The target is the Mrr-like N-terminal domain of a bacterial restriction system protein: MTRYDLPDILYKAIKDMGGQTNIIDVCKYVWEKYKTDLQHSGDLFYSWQYDIRWAATELRKSGRMKAAEISPRGIWEIV

The starting binder is a nanobody (VHH): QVQLVESGGGLVQPRGSLRLSCAASGFTDYILIMSWYRQAPGKEREMVSTIQSVADVTNYSDSVKGRFTISRDNAKNTVYLHMNSLKPEDTAVYYCNAVSEDGDPWGQGTQVTVSS

This is the structural model for those sequences.
Amino acid sequence: MTRYDLPDILYKAIKDMGGQTNIIDVCKYVWEKYKTDLQHSGDLFYSWQYDIRWAATELRKSGRMKAAEISPRGIWEIV
Amino acid sequence: QVQLVESGGGLVQPRGSLRLSCAASGFTDYILIMSWYRQAPGKEREMVSTIQSVADVTNYSDSVKGRFTISRDNAKNTVYLHMNSLKPEDTAVYYCNAVSEDGDPWGQGTQVTVSS
Repeated sequence: MTRYDLPDILYKAIKDMGGQTNIIDVCKYVWEKYKTDLQHSGDLFYSWQYDIRWAATELRKSGRMKAAEISPRGIWEIV
Repeated sequence: QVQLVESGGGLVQPRGSLRLSCAASGFTDYILIMSWYRQAPGKEREMVSTIQSVADVTNYSDSVKGRFTISRDNAKNTVYLHMNSLKPEDTAVYYCNAVSEDGDPWGQGTQVTVSS
């Protein structure tokens, strides 16, 4: 797994959680689903909770996630 | 206003130990990552240790592995750096950093000096 896998993983995680969530709960969901893959991903294992913020930015750039100013504070929402 | 305050630095003899603390205040959202960095005179600031919030995944630079331990106390919103077997090359200003939706602030730093 590389950081470039994270945008699709993040999108699916938010969708599975009903279309909106917060960053810590999405990180918990991703850990539970992908911990084995993350453990074998080299440096990503030690940075992925930081890289999830980059993944959200990528989803917002592509229109798959609502802009931060549209969503309530601390809430990540898919389109 | 989000703030990080480091403490616990000081002068210590080689092979000695210190515990650094970093207390976080003013955050309204989760802190995803807390980290220790250090900067020695004439050098760039370097990562010492990180702890990721979910599953408490820890990382260490090669230069401190086996000697330093990062831990956190969520109830106090505080991260610690337990430094053992200190060496003169560990002499630096140690900085705390947090990663959150409220921002990614740095502390003011705490000086650690290991006598040569």

The site is mostly helical. On the target, I23, I24, C27, K28 and W31 lie beside a stretch from F45 to Y50, with R53, the loop residue R73 and the strand residue W76 nearby. The nanobody starts with CDR2 against W31 and the F45 stretch, CDR1 across I23, I24 and Y50, and the acidic residues of CDR3 toward the arginines. Numbering runs sequentially along each chain, without an antibody scheme. Every structure and outcome here is computed, and no binding has been measured.

## Variant 1: D104S

In CDR3, the binder's D104 forms a salt bridge with the target's R53. Consider D104S, which is predicted to worsen binding. The serine hardly reaches R53. The binder's E101 takes over the salt bridge but gives up its packing against the target's W76, so the replacement probably comes at a price. The starting design remains the running best.

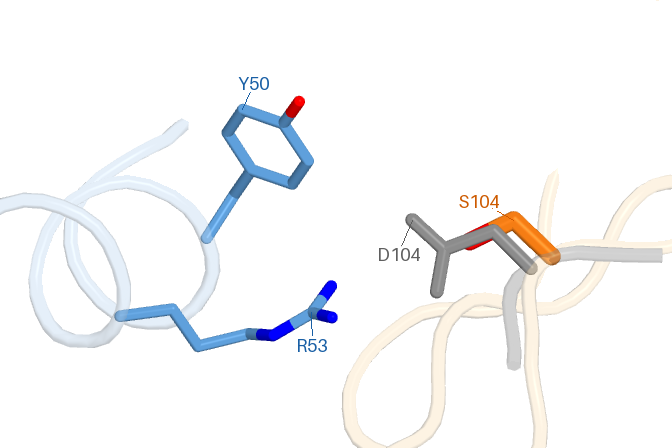
D104S beside the target's Y50 and R53, with the old side chain in gray, the new one in orange and target residues in blue. Only one of the repeated predictions is pictured each time, with dashes for its possible hydrogen bonds; a bond that most other predictions lack is treated as absent in the text.

## Variant 2: D29Y and I33R

In CDR1, D29 only grazes the target's R73 and G74, while I33 rests against the target's Y50. Carrying D29Y and I33R, the binder is expected to attach far less firmly, and both are dropped. The variant cannot be placed on the target with confidence, so there are no new contacts to read. A long, charged arginine may suit the aromatic surface poorly, but D29Y could equally be responsible.

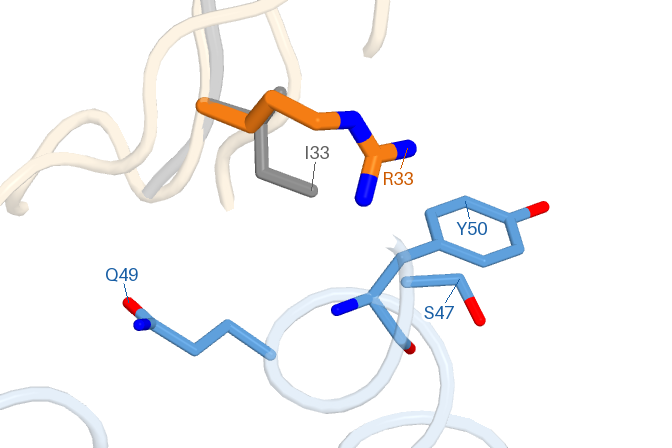
I33R near the target's S47, Q49 and Y50, with the variant laid onto the earlier design's pose.

## Variant 3: A55G

The methyl group of A55, in CDR2, lies against the target's W31. The A55G change is predicted to help binding. Glycine keeps only a glancing contact with W31, so added packing does not explain the gain. Glycine can adopt backbone angles that are awkward for alanine, which may let the loop settle more comfortably. A55G enters the running best.

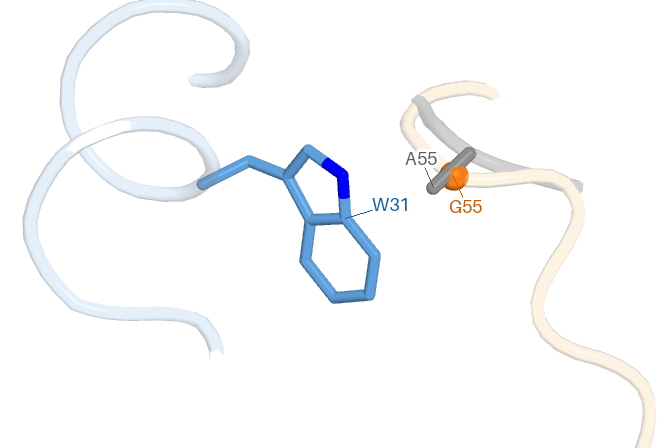
A55G next to the target's W31.

## Variant 4: D102E

D102, in CDR3, makes a salt bridge with the target's R73. The D102E variant is modelled as binding about as tightly as the running best. Glutamate keeps the bridge, and a flexible arginine on a loop can presumably accommodate the extra methylene. The running best keeps its aspartate.

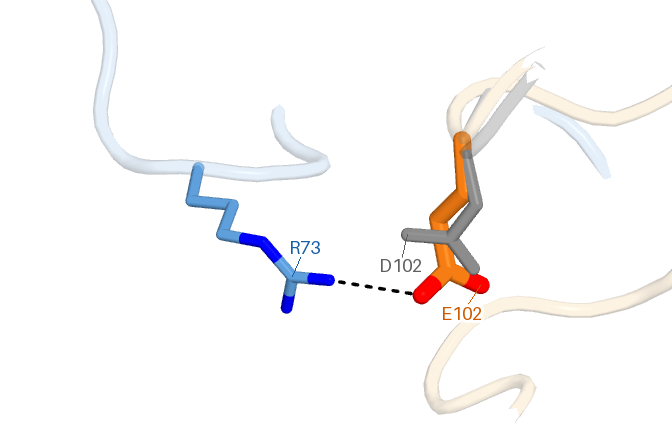
D102E with the target's R73.

## Variant 5: L32V

L32, in CDR1, leans on the target's I23. The takeaway for L32V is that predicted binding holds steady. Valine still reaches I23, which suggests that a shorter aliphatic side chain is enough for this contact. L32 stays.

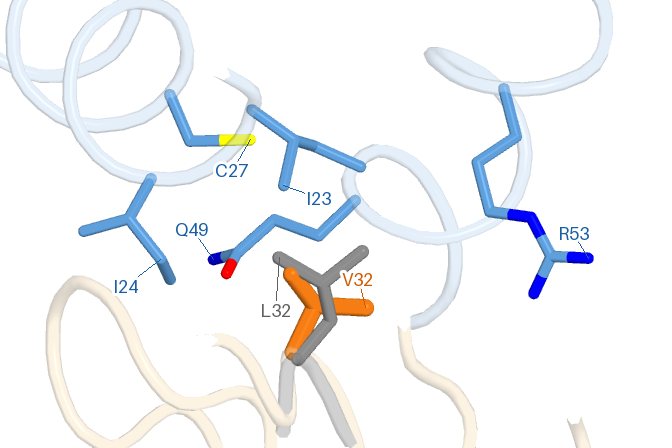
L32V among the target's I23, I24, C27, Q49 and R53.

## Variant 6: L32M and V54L

Here L32M alters the same contact with the target's I23, and V54L alters CDR2. The binder's V54 nestles among the target's I24, C27, K28, W31 and Q49, with a backbone hydrogen bond to Q49. The computed effect of the pair on binding is strongly negative, and neither is kept. No reliable binding mode emerges. V54 is so enclosed that leucine could plausibly crowd the pocket, although its effect cannot be separated from that of the methionine.

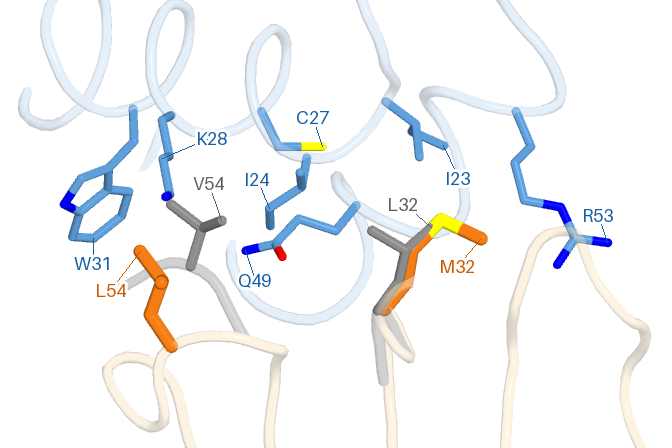
V54L and L32M near the target's I23, I24, C27, K28, W31 and Q49, with the variant laid onto the earlier design's pose.

## Variant 7: Y30I and T58N

Y30, in CDR1, sits against the target's I24, and T58, in CDR2, just brushes the target's Y46. Consider Y30I with T58N, a pair predicted to worsen binding greatly. Isoleucine still meets I24, asparagine still brushes Y46, and the binder's S53 even picks up a backbone hydrogen bond to the target's Q49. The contacts do not explain the loss or say which substitution causes it. Both are set aside.

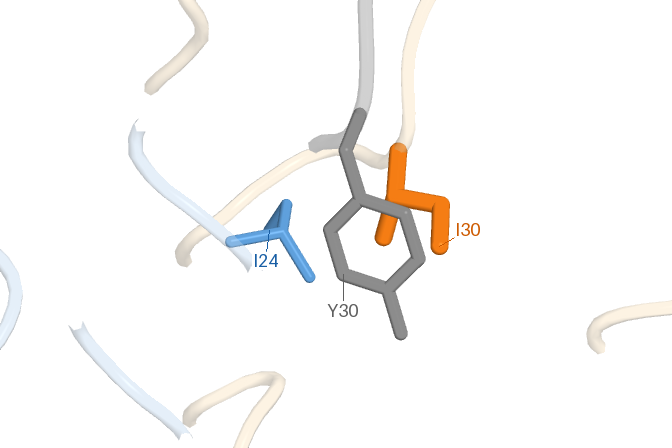
Y30I against the target's I24.

## Variant 8: V54H

This substitution changes only the binder's V54, in its pocket between the target's I24, C27, K28, W31 and Q49. Carrying V54H, the binder is expected to attach much less firmly, and its position on the target becomes uncertain. A rigid, polar imidazole probably fits badly in a largely hydrophobic space that suits valine. Crowding would also be consistent with the earlier leucine variant. V54 is retained.

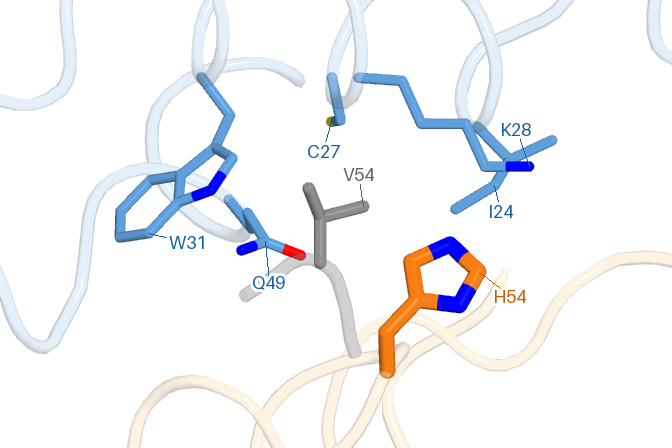
V54H among the target's I24, C27, K28, W31 and Q49, with the variant laid onto the earlier design's pose.

## Variant 9: Y30W

The binder's Y30 lays its ring against the target's I24. The Y30W change is predicted to be neutral for binding. Tryptophan makes the same contact, so there appears to be room for a larger aromatic ring but no reward for it. The tyrosine stays.

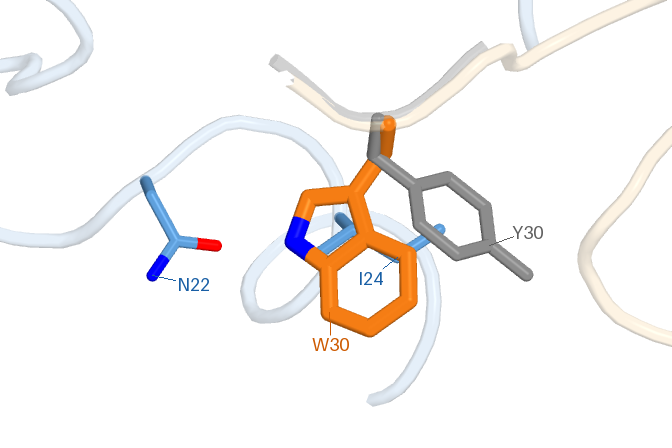
Y30W beside the target's N22 and I24.

## Variant 10: M34T

M34, in CDR1, makes no consistent contact with the target. The M34T variant is modelled as binding more tightly than the running best. Threonine stays clear of the target too, but its neighbours gain contacts: the binder's F27 with the target's R73, Y30 with the target's G74, and L32 with the target's Q49. Meanwhile, the binder's V54 loses the target's I24, and V99 loses the target's R53. This position usually points into the nanobody core, so a smaller, β-branched residue may act by reseating CDR1. M34T joins A55G in the running best.

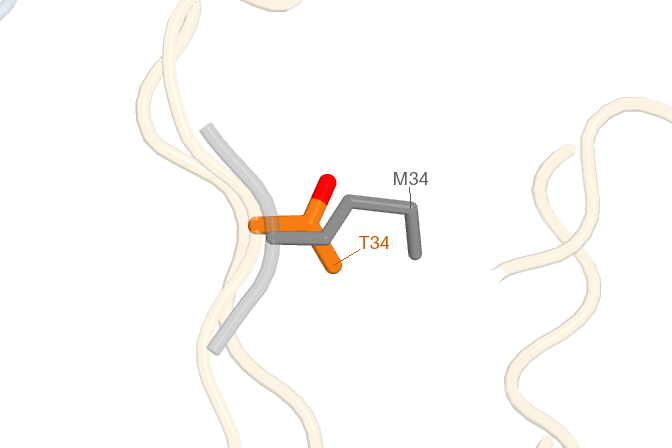
M34T, with no target residue close enough to be drawn.

## Variant 11: S53T and V57I

In CDR2, S53 hydrogen-bonds through the backbone to the target's Q49, and V57 covers the target's W31, F45 and Y46. The takeaway for S53T with V57I is that predicted binding improves. Threonine preserves the hydrogen bond, isoleucine keeps the valine's contacts and extends to the target's W48, and the binder's Q52 gains packing against the target's S47. Fuller coverage of the aromatic patch is a plausible reason, though threonine may also steady the loop, and neither is tested alone. Both are carried forward.

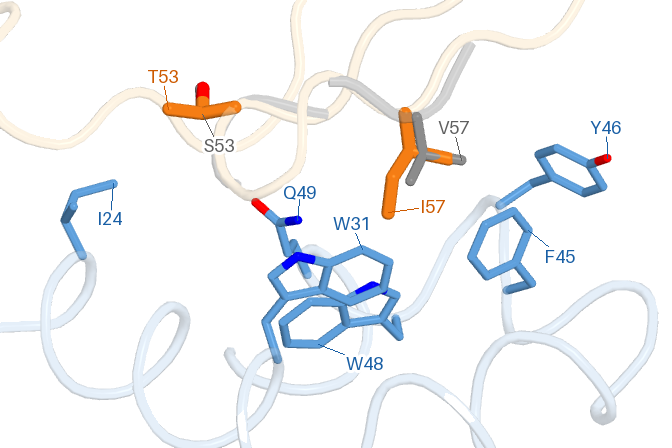
V57I and S53T with the target's I24, W31, F45, Y46, W48 and Q49.

## Variant 12: Y30T and G55L

The binder's Y30 now spans the target's N22, I23, I24 and G74, while G55 skims the target's W31. The computed effect of Y30T with G55L on binding is strongly negative. The binder shifts, and threonine has no lasting hold on the target. Leucine lodges against the target's C27, K28 and W31, with a backbone hydrogen bond to Q49. The binder's V54 regains the target's I24, but L32, I33 and T53 all lose their contacts with the target's Q49.

Leucine seems to compete for the pocket V54 occupies, just as the loss of the ring loosens CDR1. Either could drive the result, and neither is kept.

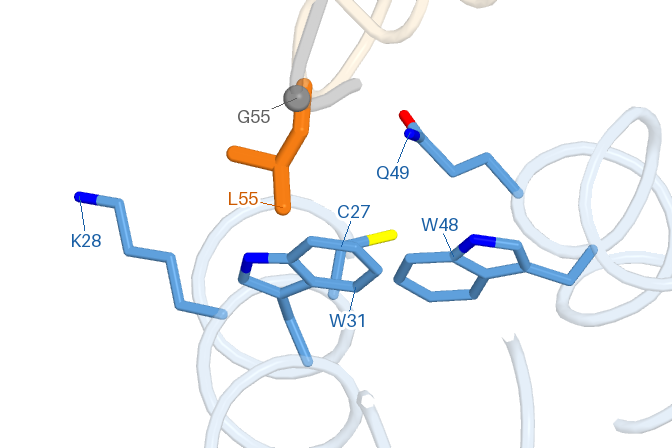
G55L near the target's C27, K28, W31, W48 and Q49, with the old binder laid onto the new pose.

## Variant 13: I57V and D102N

The binder's I57 covers the target's W31, F45, Y46 and W48, and D102 pairs with the target's R73. Consider I57V with D102N, which together are predicted to worsen binding. Valine no longer reaches W48, and the neutral asparagine scarcely meets R73, which pairs with the binder's D29 instead. The binder's T53 gains the target's I24, while Y30 loses the target's G74 and I33 loses the target's Q49. Thinner hydrophobic packing may matter, but the two substitutions are not separated here. The running best is unchanged.

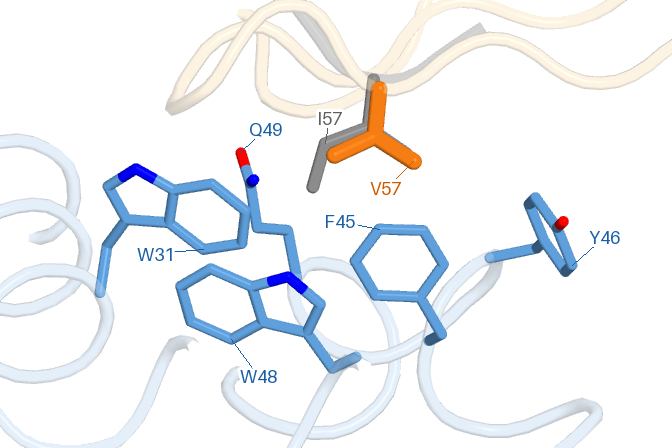
I57V against the target's W31, F45, Y46, W48 and Q49.

## Variant 14: D102S

This substitution alters only the binder's D102, the salt-bridge partner of the target's R73. Carrying D102S, the binder is expected to attach with about equal firmness. Serine makes no persistent target contact, so the bridge appears dispensable, perhaps because water competes well for exposed charges. That casts suspicion on I57V in the previous variant, though asparagine need not behave like serine. D102 remains.

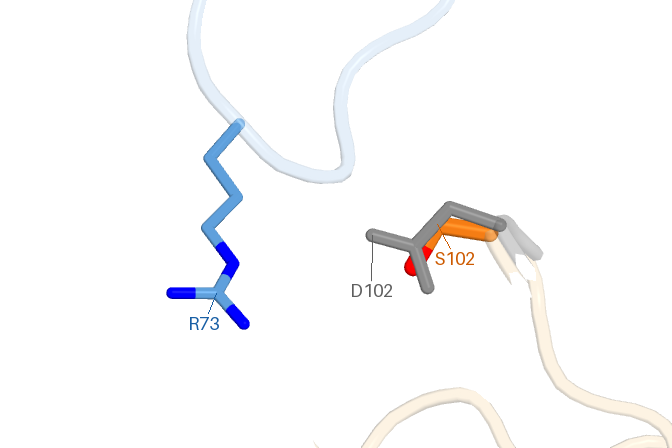
D102S near the target's R73.

## Variant 15: I33F

The binder's I33 fits against the target's Q49 and Y50. The I33F change is predicted to hurt binding. Phenylalanine keeps Y50 but loses Q49, suggesting that a flat ring cannot follow this surface as well as a compact, branched side chain. The earlier arginine variant fits that reading, although it carried a second substitution. I33 is kept.

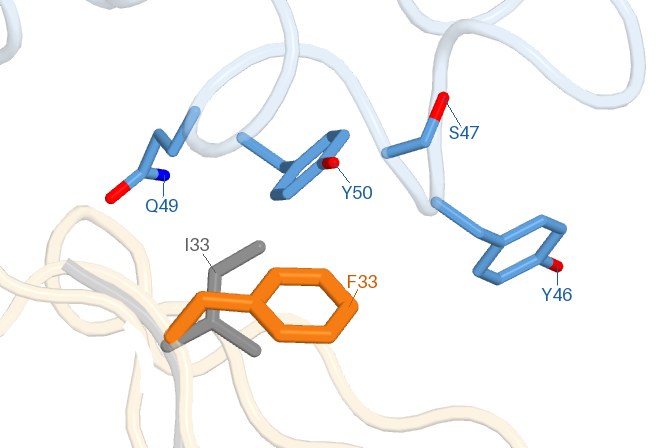
I33F beside the target's Y46, S47, Q49 and Y50.

## Variant 16: E101Y

In the running best, E101 of CDR3 lies against the target's I23. The E101Y variant is modelled as binding about as tightly as the running best. Tyrosine keeps I23, adds packing against the target's R73 and G74, and hydrogen-bonds to R73. However, the binder's D102 loses its bridge to R73, and I57 loses the target's W48. The gains and losses may simply cancel, and E101 stays.

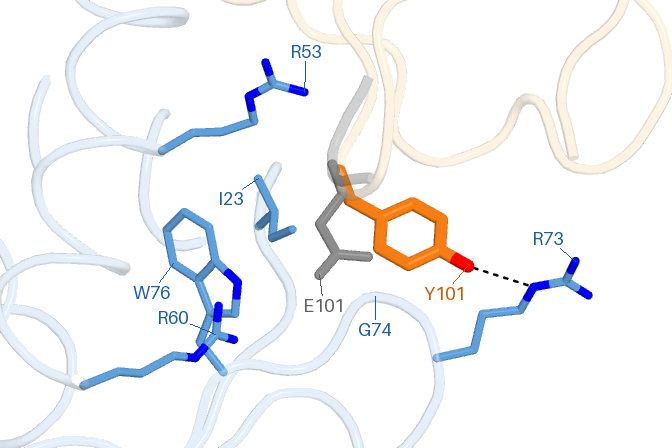
E101Y among the target's I23, R53, R60, R73, G74 and W76.

## Variant 17: Y30L and D104N

The binder's Y30 touches the target's N22, I23, I24 and G74, and D104 forms its salt bridge with the target's R53. The takeaway for Y30L with D104N is that predicted binding deteriorates. Leucine retains only I24, and asparagine offers R53 a neutral hydrogen bond while the binder's E101 again supplies the charge. The binder's L32 trades the target's Q49 for I24, and the binder's T53 and S100 lose their backbone hydrogen bonds to the target's Q49 and R53, respectively.

The result agrees with D104S and with the other variants lacking a ring at position 30, but the cost cannot be divided between the substitutions. Both are dropped.

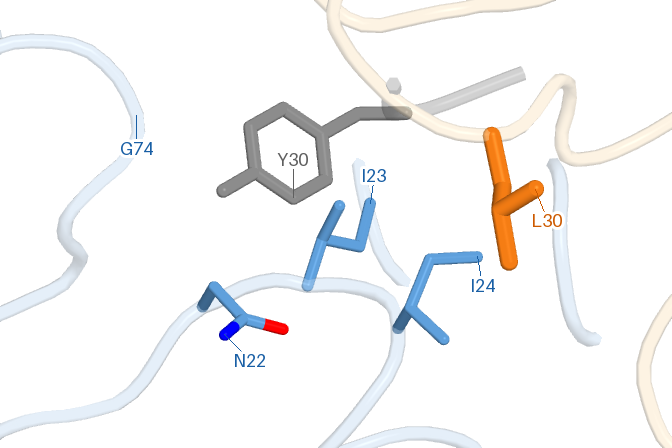
Y30L with the target's N22, I23, I24 and G74.

## Variant 18: T53N and V54E

The binder's T53 and V54 both make backbone hydrogen bonds to the target's Q49, and V54 also fills the space by the target's C27, K28, W31 and Q49. The computed effect of T53N with V54E on binding is negative. Asparagine loses its hydrogen bond and only grazes the target's I24 and Q49. Glutamate keeps its own and lies along the target's C27, K28, W31 and W48, but forms no salt bridge with K28. Partly burying an unpaired charge could be costly, as could the lost hydrogen bond. Neither substitution is adopted.

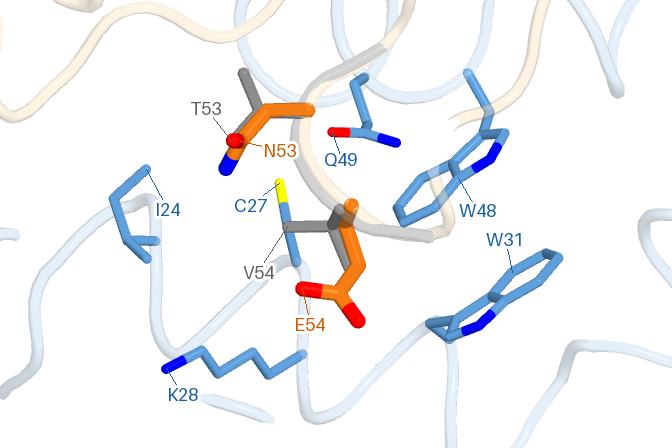
V54E and T53N among the target's I24, C27, K28, W31, W48 and Q49.

## The overall best design

The best design is variant 11, which carries M34T, S53T, A55G and V57I. It is predicted to bind far better than the start, and its interface is modelled with confidence.

Its sequence is: QVQLVESGGGLVQPRGSLRLSCAASGFTDYILITSWYRQAPGKEREMVSTIQTVGDITNYSDSVKGRFTISRDNAKNTVYLHMNSLKPEDTAVYYCNAVSEDGDPWGQGTQVTVSS

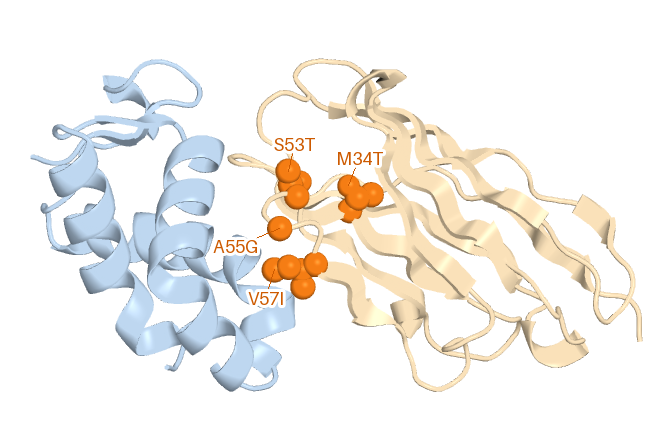
The whole final complex, with the target in pale blue, the binder in pale orange and the side chains that differ from the start as orange spheres.

## What this target wants

The predictions favor a closely fitted CDR2. The binder's Q52 hydrogen-bonds to the target backbone at F45, Y46, W48 and Q49, and N59 rests against the target's Y46, though neither binder position is varied. Position 54 does best with a small hydrophobic side chain by the target's C27, K28 and W31, and position 55 with glycine. Threonine at 53 and isoleucine at 57 are favored as a pair, keeping a backbone bond to the target's Q49 and covering its aromatic patch.

In CDR1, the predictions favor an aromatic ring at 30 over the target's I24, although the smaller replacements all come with second substitutions. They also favor leucine or valine at 32, isoleucine at 33 against the target's Q49 and Y50, and threonine at 34 behind the interface. In CDR3, aspartate at 104 opposite the target's R53 is worth keeping, whereas 102 tolerates losing its charge and 101 accepts tyrosine.

The main things to avoid are bulky or charged side chains at 33 and 54, removing the acid at 104, and probably bulk at 55. Extra contacts are a poor guide on their own, since the predicted gains here all come from small changes in and just behind the loops.